The target was a MOSC domain-containing protein from Alphaproteobacteria. Its binding site combined loops with short stretches of strand and helix, and presented many basic side chains among nonpolar patches and a few acidic groups. The binder was a 126-residue nanobody.

Target sequence: MPQLTALTRFPVKGFGPDRLDRADLKPGHTLPFDRAWAIENGPGDFDPAHPAHVKKKHFLMLAGQTDLAQLQTRCDTAGRGFTTRWPDGESITVALDDAASHGPLFARLETLLGEQVRGALRFAHIPGQALTDIPYPHVSLINAASVRDLETRTGHAIDPIRFRGNLLIDGVEPWAEFDWLGRDIRIGDVKLRGQSRIRRCVATSINPDTARRDIDLPAALMAHYGHADCGIYMSVETSGAVTIGDGVELPGPGQA

Starting nanobody sequence: EVQLQASGGGLVQAGGSLRLSCAASGRTYSLWATAWFRQAPGKEREFVTAIHLSVGYTSYTDSVKGRFTISRDNAKNTVYLEMNSLKPEDTAVYYCATTDDDELLGFEDDDEYTYWGQGTQVTVSS

The predicted pose of the binder on its target:
């Protein structure tokens, strides 16, 4: 039976998943606190004498700092407490909006990343639109059967979390989600509309357990399917909560 | 490795039109966004417009809204800039730039783009 099997957000850009049992979805919004924060890697100051050259900020990114893939993360319900769990079992909790609390995390990150750190680390809050480069709020969906089809064709184990999706569904034919563009699905009582396929980048090649690039997933997608897409973006059409185990109602024939 | 070839520039009278092309080669299937920037003589490079290659969202600097249209043809790995109602202040070298980073924070920051074309000159006479 088609159902929601995982629900995930990524509160800090480039960092590991925060798994949820339930989320409130609302038209015009992403998952609560999804990609709400980033970490600057060497901040620049604004120069009023050269405003067109606003100091460029380099943020920690999974593709550039692959060791971040090994961290498990959690964010509290208020979206302020951020906990990282490290491979040695250490947990570090900071308040995202309280710079005085950040030192222990940044010290540990500096040790992990070494020469990849370009300067002082600093959290940045990017209100309203910093979660993604897309101007409309969206939720991403991955079909587990599509990922298993890719595993079969490549002969390589592929954890769906590589695609950093918000909604993981199962019980649907592989790649059926590509037929949902412009159409509605229902998860529990929430209606969502398919918007576009998600083109995949080199960050998906990073193994979340080892932090190594073990398979070139964009190239593998291209070789086997003639495109580098996996998953779809969806817009929330009605308010409501989604919960792991909720049924997924597929588009009917002829839905436009 | 991605390489970009910008073309289509030239000399045009004020009020005229031009169409620029930015053709990508190499690992084009991993690209997220493509932008046009321009640099006039003696000025700093400035953002003109960008397009998200997956969803087709576009962004424009205020001075070109309604006159310029960015579009994509993903099958040809090419992004176009149609420039209408050209003004002398549009005179510049136009550069296309692209990125394969899916954690892009904003379209308008040239630091977000990894690969750059060589530029094509647009000259608008009054």

Residues were numbered sequentially along each chain, without an antibody numbering scheme. All structures and binding effects were computed, and none was measured. Each step introduced one or more nanobody mutations into the working design, the best sequence up to that point, and was compared with it.

The first step, D101→Y in CDR3, was predicted to be affinity-neutral. The aspartate had only grazed target M61, whereas the tyrosine lay against target A63 and V202. Reaching this nonpolar patch with a large ring brought no evident benefit, and D101 was retained.

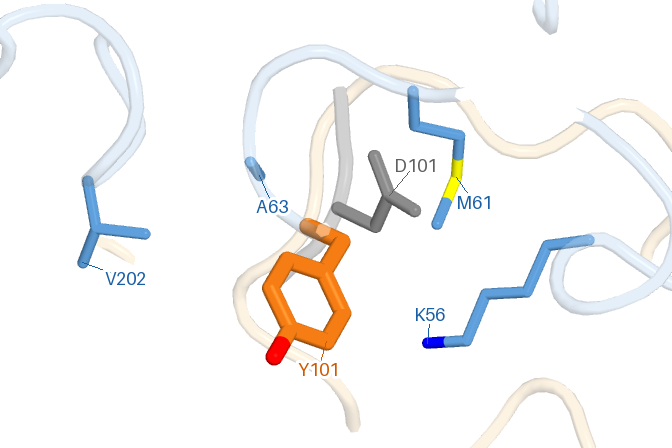
D101→Y near target K56, M61, A63 and V202, with the old side chain in gray, the new one in orange and target residues in blue. Dashes in these pictures mark polar contacts in a single prediction; some don't hold up in repeat predictions, and the text doesn't count them.

After L105→I, also in CDR3, the modelled binder held the target about as tightly as the working design did. Both isomers rested against target K13 and F59, suggesting that this surface accepted an aliphatic side chain with either branching pattern. The mutation was not adopted at this step.

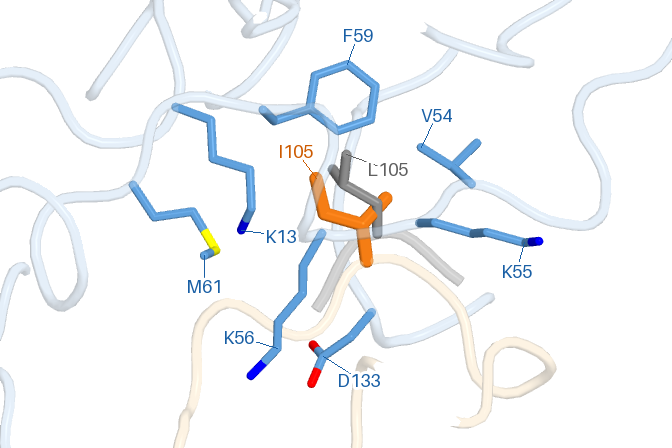
L105→I with target K13, F59 and neighbouring residues.

With L53→I in CDR2, predicted recognition of the target equalled that of the working design. Isoleucine made fuller contact with target R199, which leucine had only brushed. An arginine offers a nonpolar stem for such packing, but the added contact made no appreciable difference, and L53 stayed.

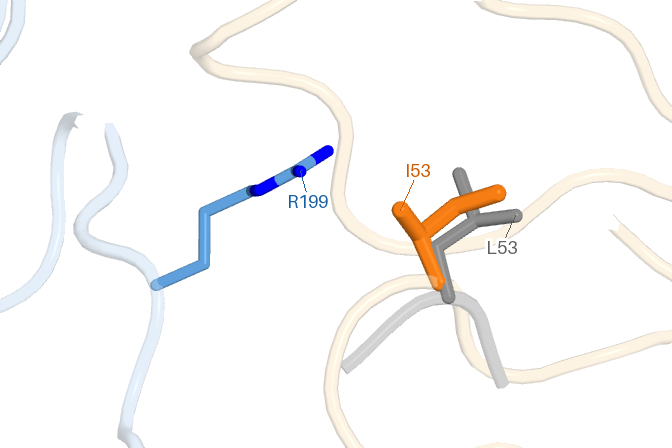
L53→I beside target R199.

In the Y57→D + E103→D + D111→S variant, the computed interaction was preserved. In CDR3, E103 had formed salt bridges with target K13 and R164 and contacted M61. The shorter D103 kept the K13 bridge and added a backbone hydrogen bond to that residue, but no longer reached the other two.

S111, also in CDR3, replaced glancing contacts with packing on target K56 and a hydrogen bond to the K57 backbone. In CDR2, D57 lay against target P135 as the tyrosine had, and the unmutated binder D100 gained contact with target V202. Gains and losses may have cancelled, and the working design was unchanged.

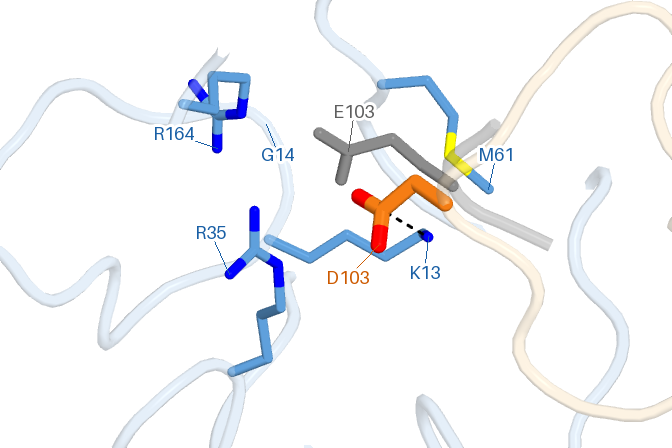
E103→D among target K13, G14, R35, M61 and R164.

H52→N in CDR2 enhanced the predicted affinity. Asparagine kept the histidine's hydrogen bond to target D133 while giving up its packing on I134. Elsewhere, binder W32 gained a hydrogen bond to target D133, binder S54 settled against target R199, and binder E103 bonded to the backbone of target L62. The smaller amide may have satisfied the carboxylate while letting the surrounding loops fit more closely. N52 was carried forward.

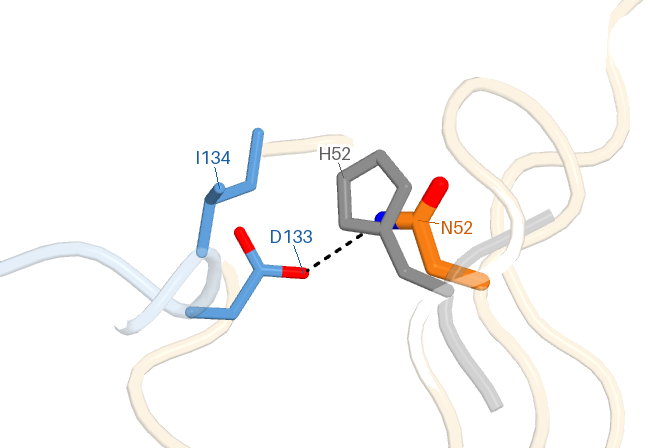
H52→N beside target D133 and I134.

After W32→Q + V55→T + D111→Y, the binder was predicted to hold the target more tightly. In CDR1, Q32 stayed against target C201 but exchanged the tryptophan's hydrogen bond to D133 for one to the R199 backbone. The pose shifted, binder T28 and Y29 formed backbone hydrogen bonds to target R199, and binder L53 packed against it.

There were losses as well. In CDR2, T55 kept only target Y233 from the valine's contacts with I134, S196 and Y233. Y111 had no persistent partner, whereas the aspartate had by then formed salt bridges with target K55 and K57. Binder S54 lost its bond to the target R197 backbone, and binder E103 left target M61 and L62. The hydrogen bonding around R199 plausibly outweighed these losses, although no single mutation could be credited from this step. All three were kept.

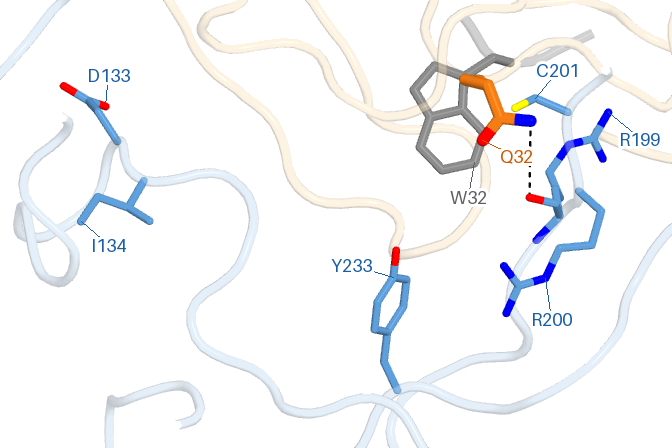
W32→Q with target D133, I134, R199, C201 and neighbouring residues.

With D101→V, modelled recognition improved over the working design. The aspartate had made only marginal contact with target K13 and M61, while valine packed on M61 and A63. Binder Y57 also gained contact with target Y136, and binder D109 lost contact with target K55. Since tyrosine had given no benefit here, a compact nonpolar group probably suited the patch better than a bulky ring, though the two were tested in different backgrounds. V101 joined the working design.

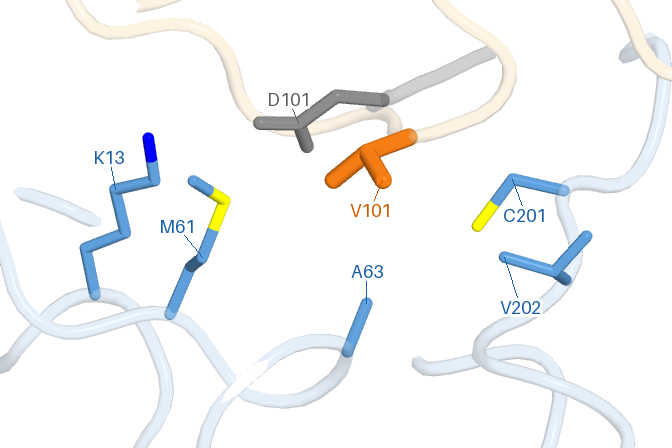
D101→V near target K13, M61, A63, C201 and V202.

In the L53→W + Y57→G + L105→I variant, the predicted interaction was strengthened. W53 took over the leucine's packing on target R199, and an indole offers a broad face well suited to an arginine. G57 gave up the tyrosine's contacts with target P135 and Y136 and its hydrogen bond to H138, and merely grazed I134. I105 met the same target residues as leucine, now K13, A38, F59 and I126.

The earlier neutral result for L105→I pointed toward the CDR2 mutations, but their effects were not separated, and the contacts alone did not explain the gain. All three were carried forward.

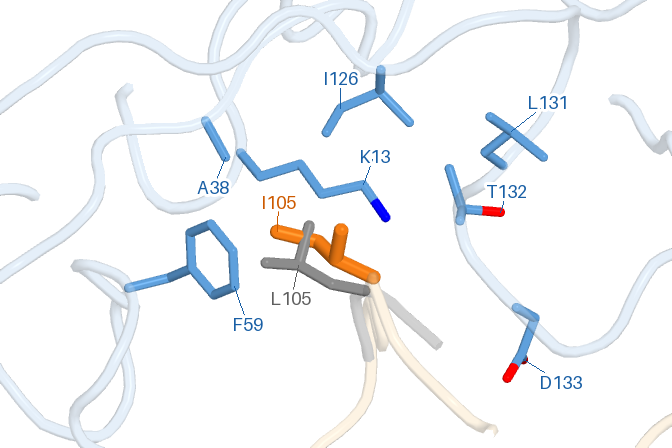
L105→I among target K13, A38, F59, I126 and neighbouring residues.

D110→N in CDR3 was computed to be affinity-neutral. The aspartate had no lasting target contact, and the asparagine only skimmed target K56, while binder T55 lost contact with target Y136. The charge at this peripheral position appeared to matter little, and D110 was retained.

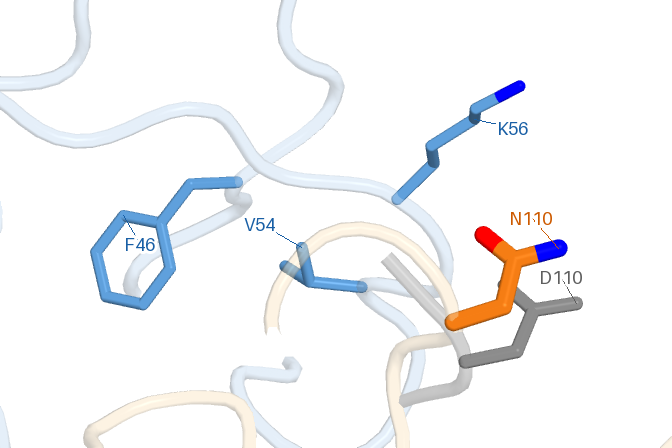
D110→N near target F46, V54 and K56.

After Y29→T + L31→Q + S54→V, the binder was predicted to hold the target far more loosely, and no reliable bound arrangement was obtained. In CDR1, Y29 had lain against target P218, A219, M222 and A228, and both it and L31 had bonded to target R199 through their backbones. In CDR2, S54 had hydrogen-bonded to target S196 and the R199 backbone.

Threonine is too small to cover the same surface as tyrosine, and valine lacks the serine hydroxyl. Either could have contributed, but without a dependable model the cause remained uncertain. The variant was discarded.

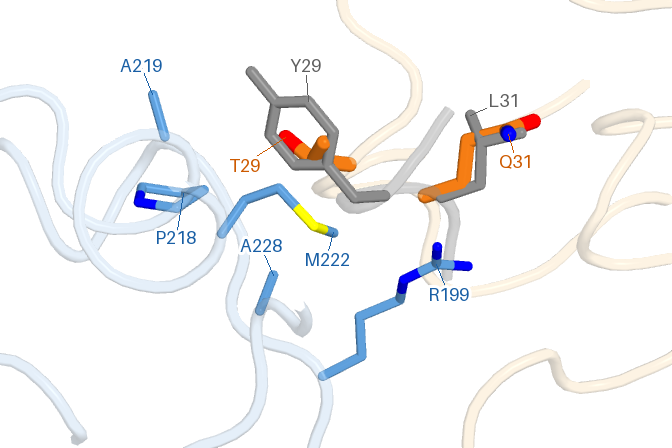
Y29→T and L31→Q with target R199, P218, A219, M222 and A228.

With L31→I + S54→T + Y111→D, predicted recognition was poorer than in the working design. I31 kept the backbone hydrogen bond to target R199, and D111 contacted target H58 as the tyrosine now did. T54, however, packed on target Y233 instead of making the serine's bonds to S196 and R199, and binder S30 lost contact with target P218. Threonine retains a hydroxyl, so its extra methyl group may have prevented the required geometry. That effect was not isolated, and none of the mutations was kept.

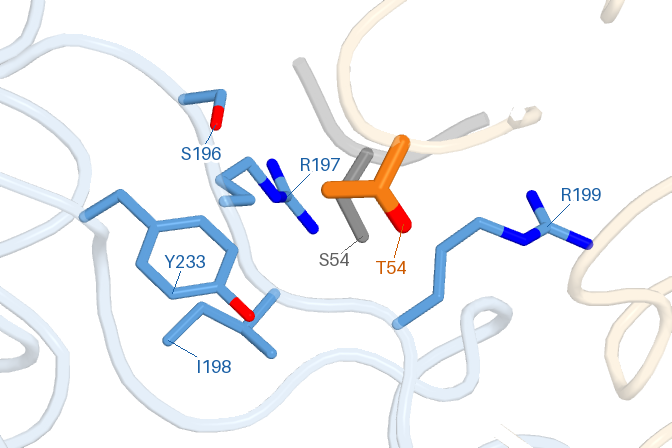
S54→T beside target S196, R197, I198, R199 and Y233.

In the Q32→W reversion, the modelled interaction was weakened. Tryptophan again hydrogen-bonded to target D133 and packed on D133 and I198, but the glutamine's bond to the R199 backbone and its contact with C201 were lost. This single mutation showed that glutamine was preferred in this background, probably because its slender, flexible side chain could reach the target backbone. Q32 remained.

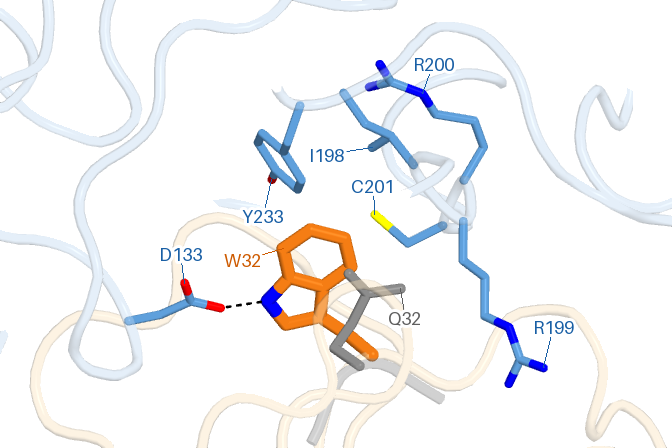
Q32→W among target D133, I198, R199, C201 and neighbouring residues.

I51→A + T99→I + L104→R sharply reduced the predicted affinity. In CDR2, A51 lost the isoleucine's faint contact with target I134, and CDR3 position 99 had no stable target contact in either form. Nearby, L104 had made a backbone hydrogen bond to target K13. In a shifted pose, R104 instead formed a salt bridge with target D34 and hydrogen bonds to S140, N166 and the H138 backbone, while lying close to the like-charged R35.

Binder D102 gained a salt bridge with target R200, but binder D100, I105 and Y111 lost their packing on target V202, K13 and H58, respectively. The arginine may have displaced CDR3 from its basic surroundings, although the other mutations could also have altered the loops' support. The working design was unchanged.

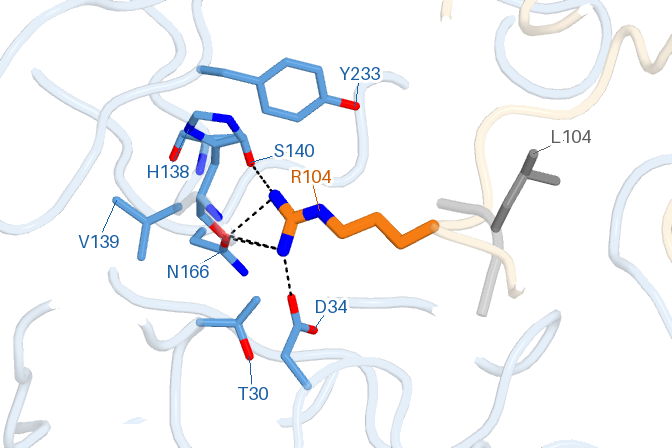
L104→R with target D34, H138, S140, N166 and neighbouring residues, the old binder laid onto the new pose.

After T55→L + D100→E + V101→D, the binder was predicted to hold the target more loosely. L55 kept the threonine's contact with target Y233 but not Y136, and E100 lay against target V202 as the aspartate had. D101 scarcely reached target A63, where valine had packed. The loss agreed with the earlier benefit of valine alone, though the other mutations may have contributed. The variant was not adopted.

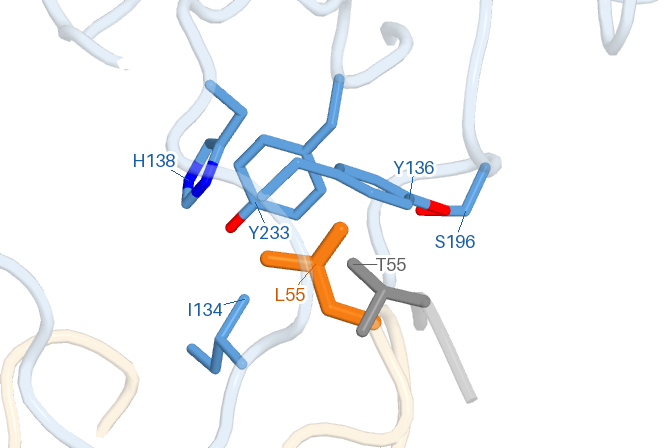
T55→L near target I134, Y136, H138, S196 and Y233.

The best design overall carried W32→Q + H52→N + L53→W + V55→T + Y57→G + D101→V + L105→I + D111→Y. It was predicted to bind far better than the starting nanobody, with a confidently modelled interface.

Final nanobody sequence: EVQLQASGGGLVQAGGSLRLSCAASGRTYSLQATAWFRQAPGKEREFVTAINWSTGGTSYTDSVKGRFTISRDNAKNTVYLEMNSLKPEDTAVYYCATTDVDELIGFEDDYEYTYWGQGTQVTVSS

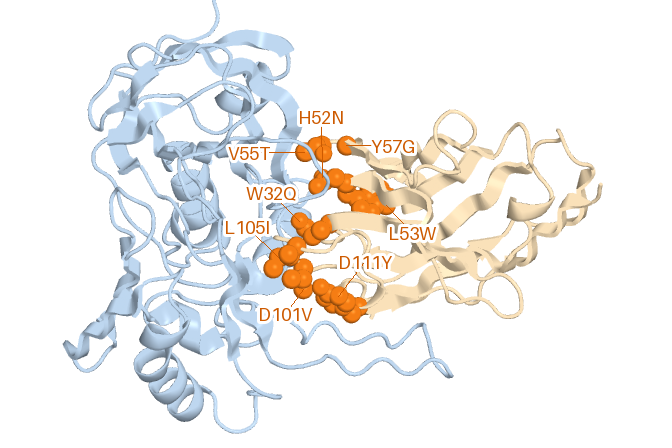
The final complex, with the target in pale blue, the binder in pale orange and side chains differing from the start as orange spheres.

Taken together, the predictions favored a binder that engaged target R199 through the backbones of CDR1 positions 28, 29 and 31, with glutamine at 32 and a small hydroxyl-bearing serine at 54 bonding to the target backbone. Asparagine at binder position 52 suited target D133, and a compact nonpolar valine at 101 suited the patch around target A63. Single mutations supported the choices at 32, 52 and 101, whereas W53 against target R199 was favored only as part of a group.

The favored models also kept binder Y29 on the nonpolar surface around target P218 and M222, binder R27 paired with target D216, and the acidic E103 paired with target R35 and R164. Leucine or isoleucine served at binder position 105, against target K13 and F59. The predictions argued against tryptophan at binder position 32 and aspartate at 101. Less directly, they argued against shrinking Y29, placing a branched side chain at 54, or introducing a positive charge at 104 near target R35.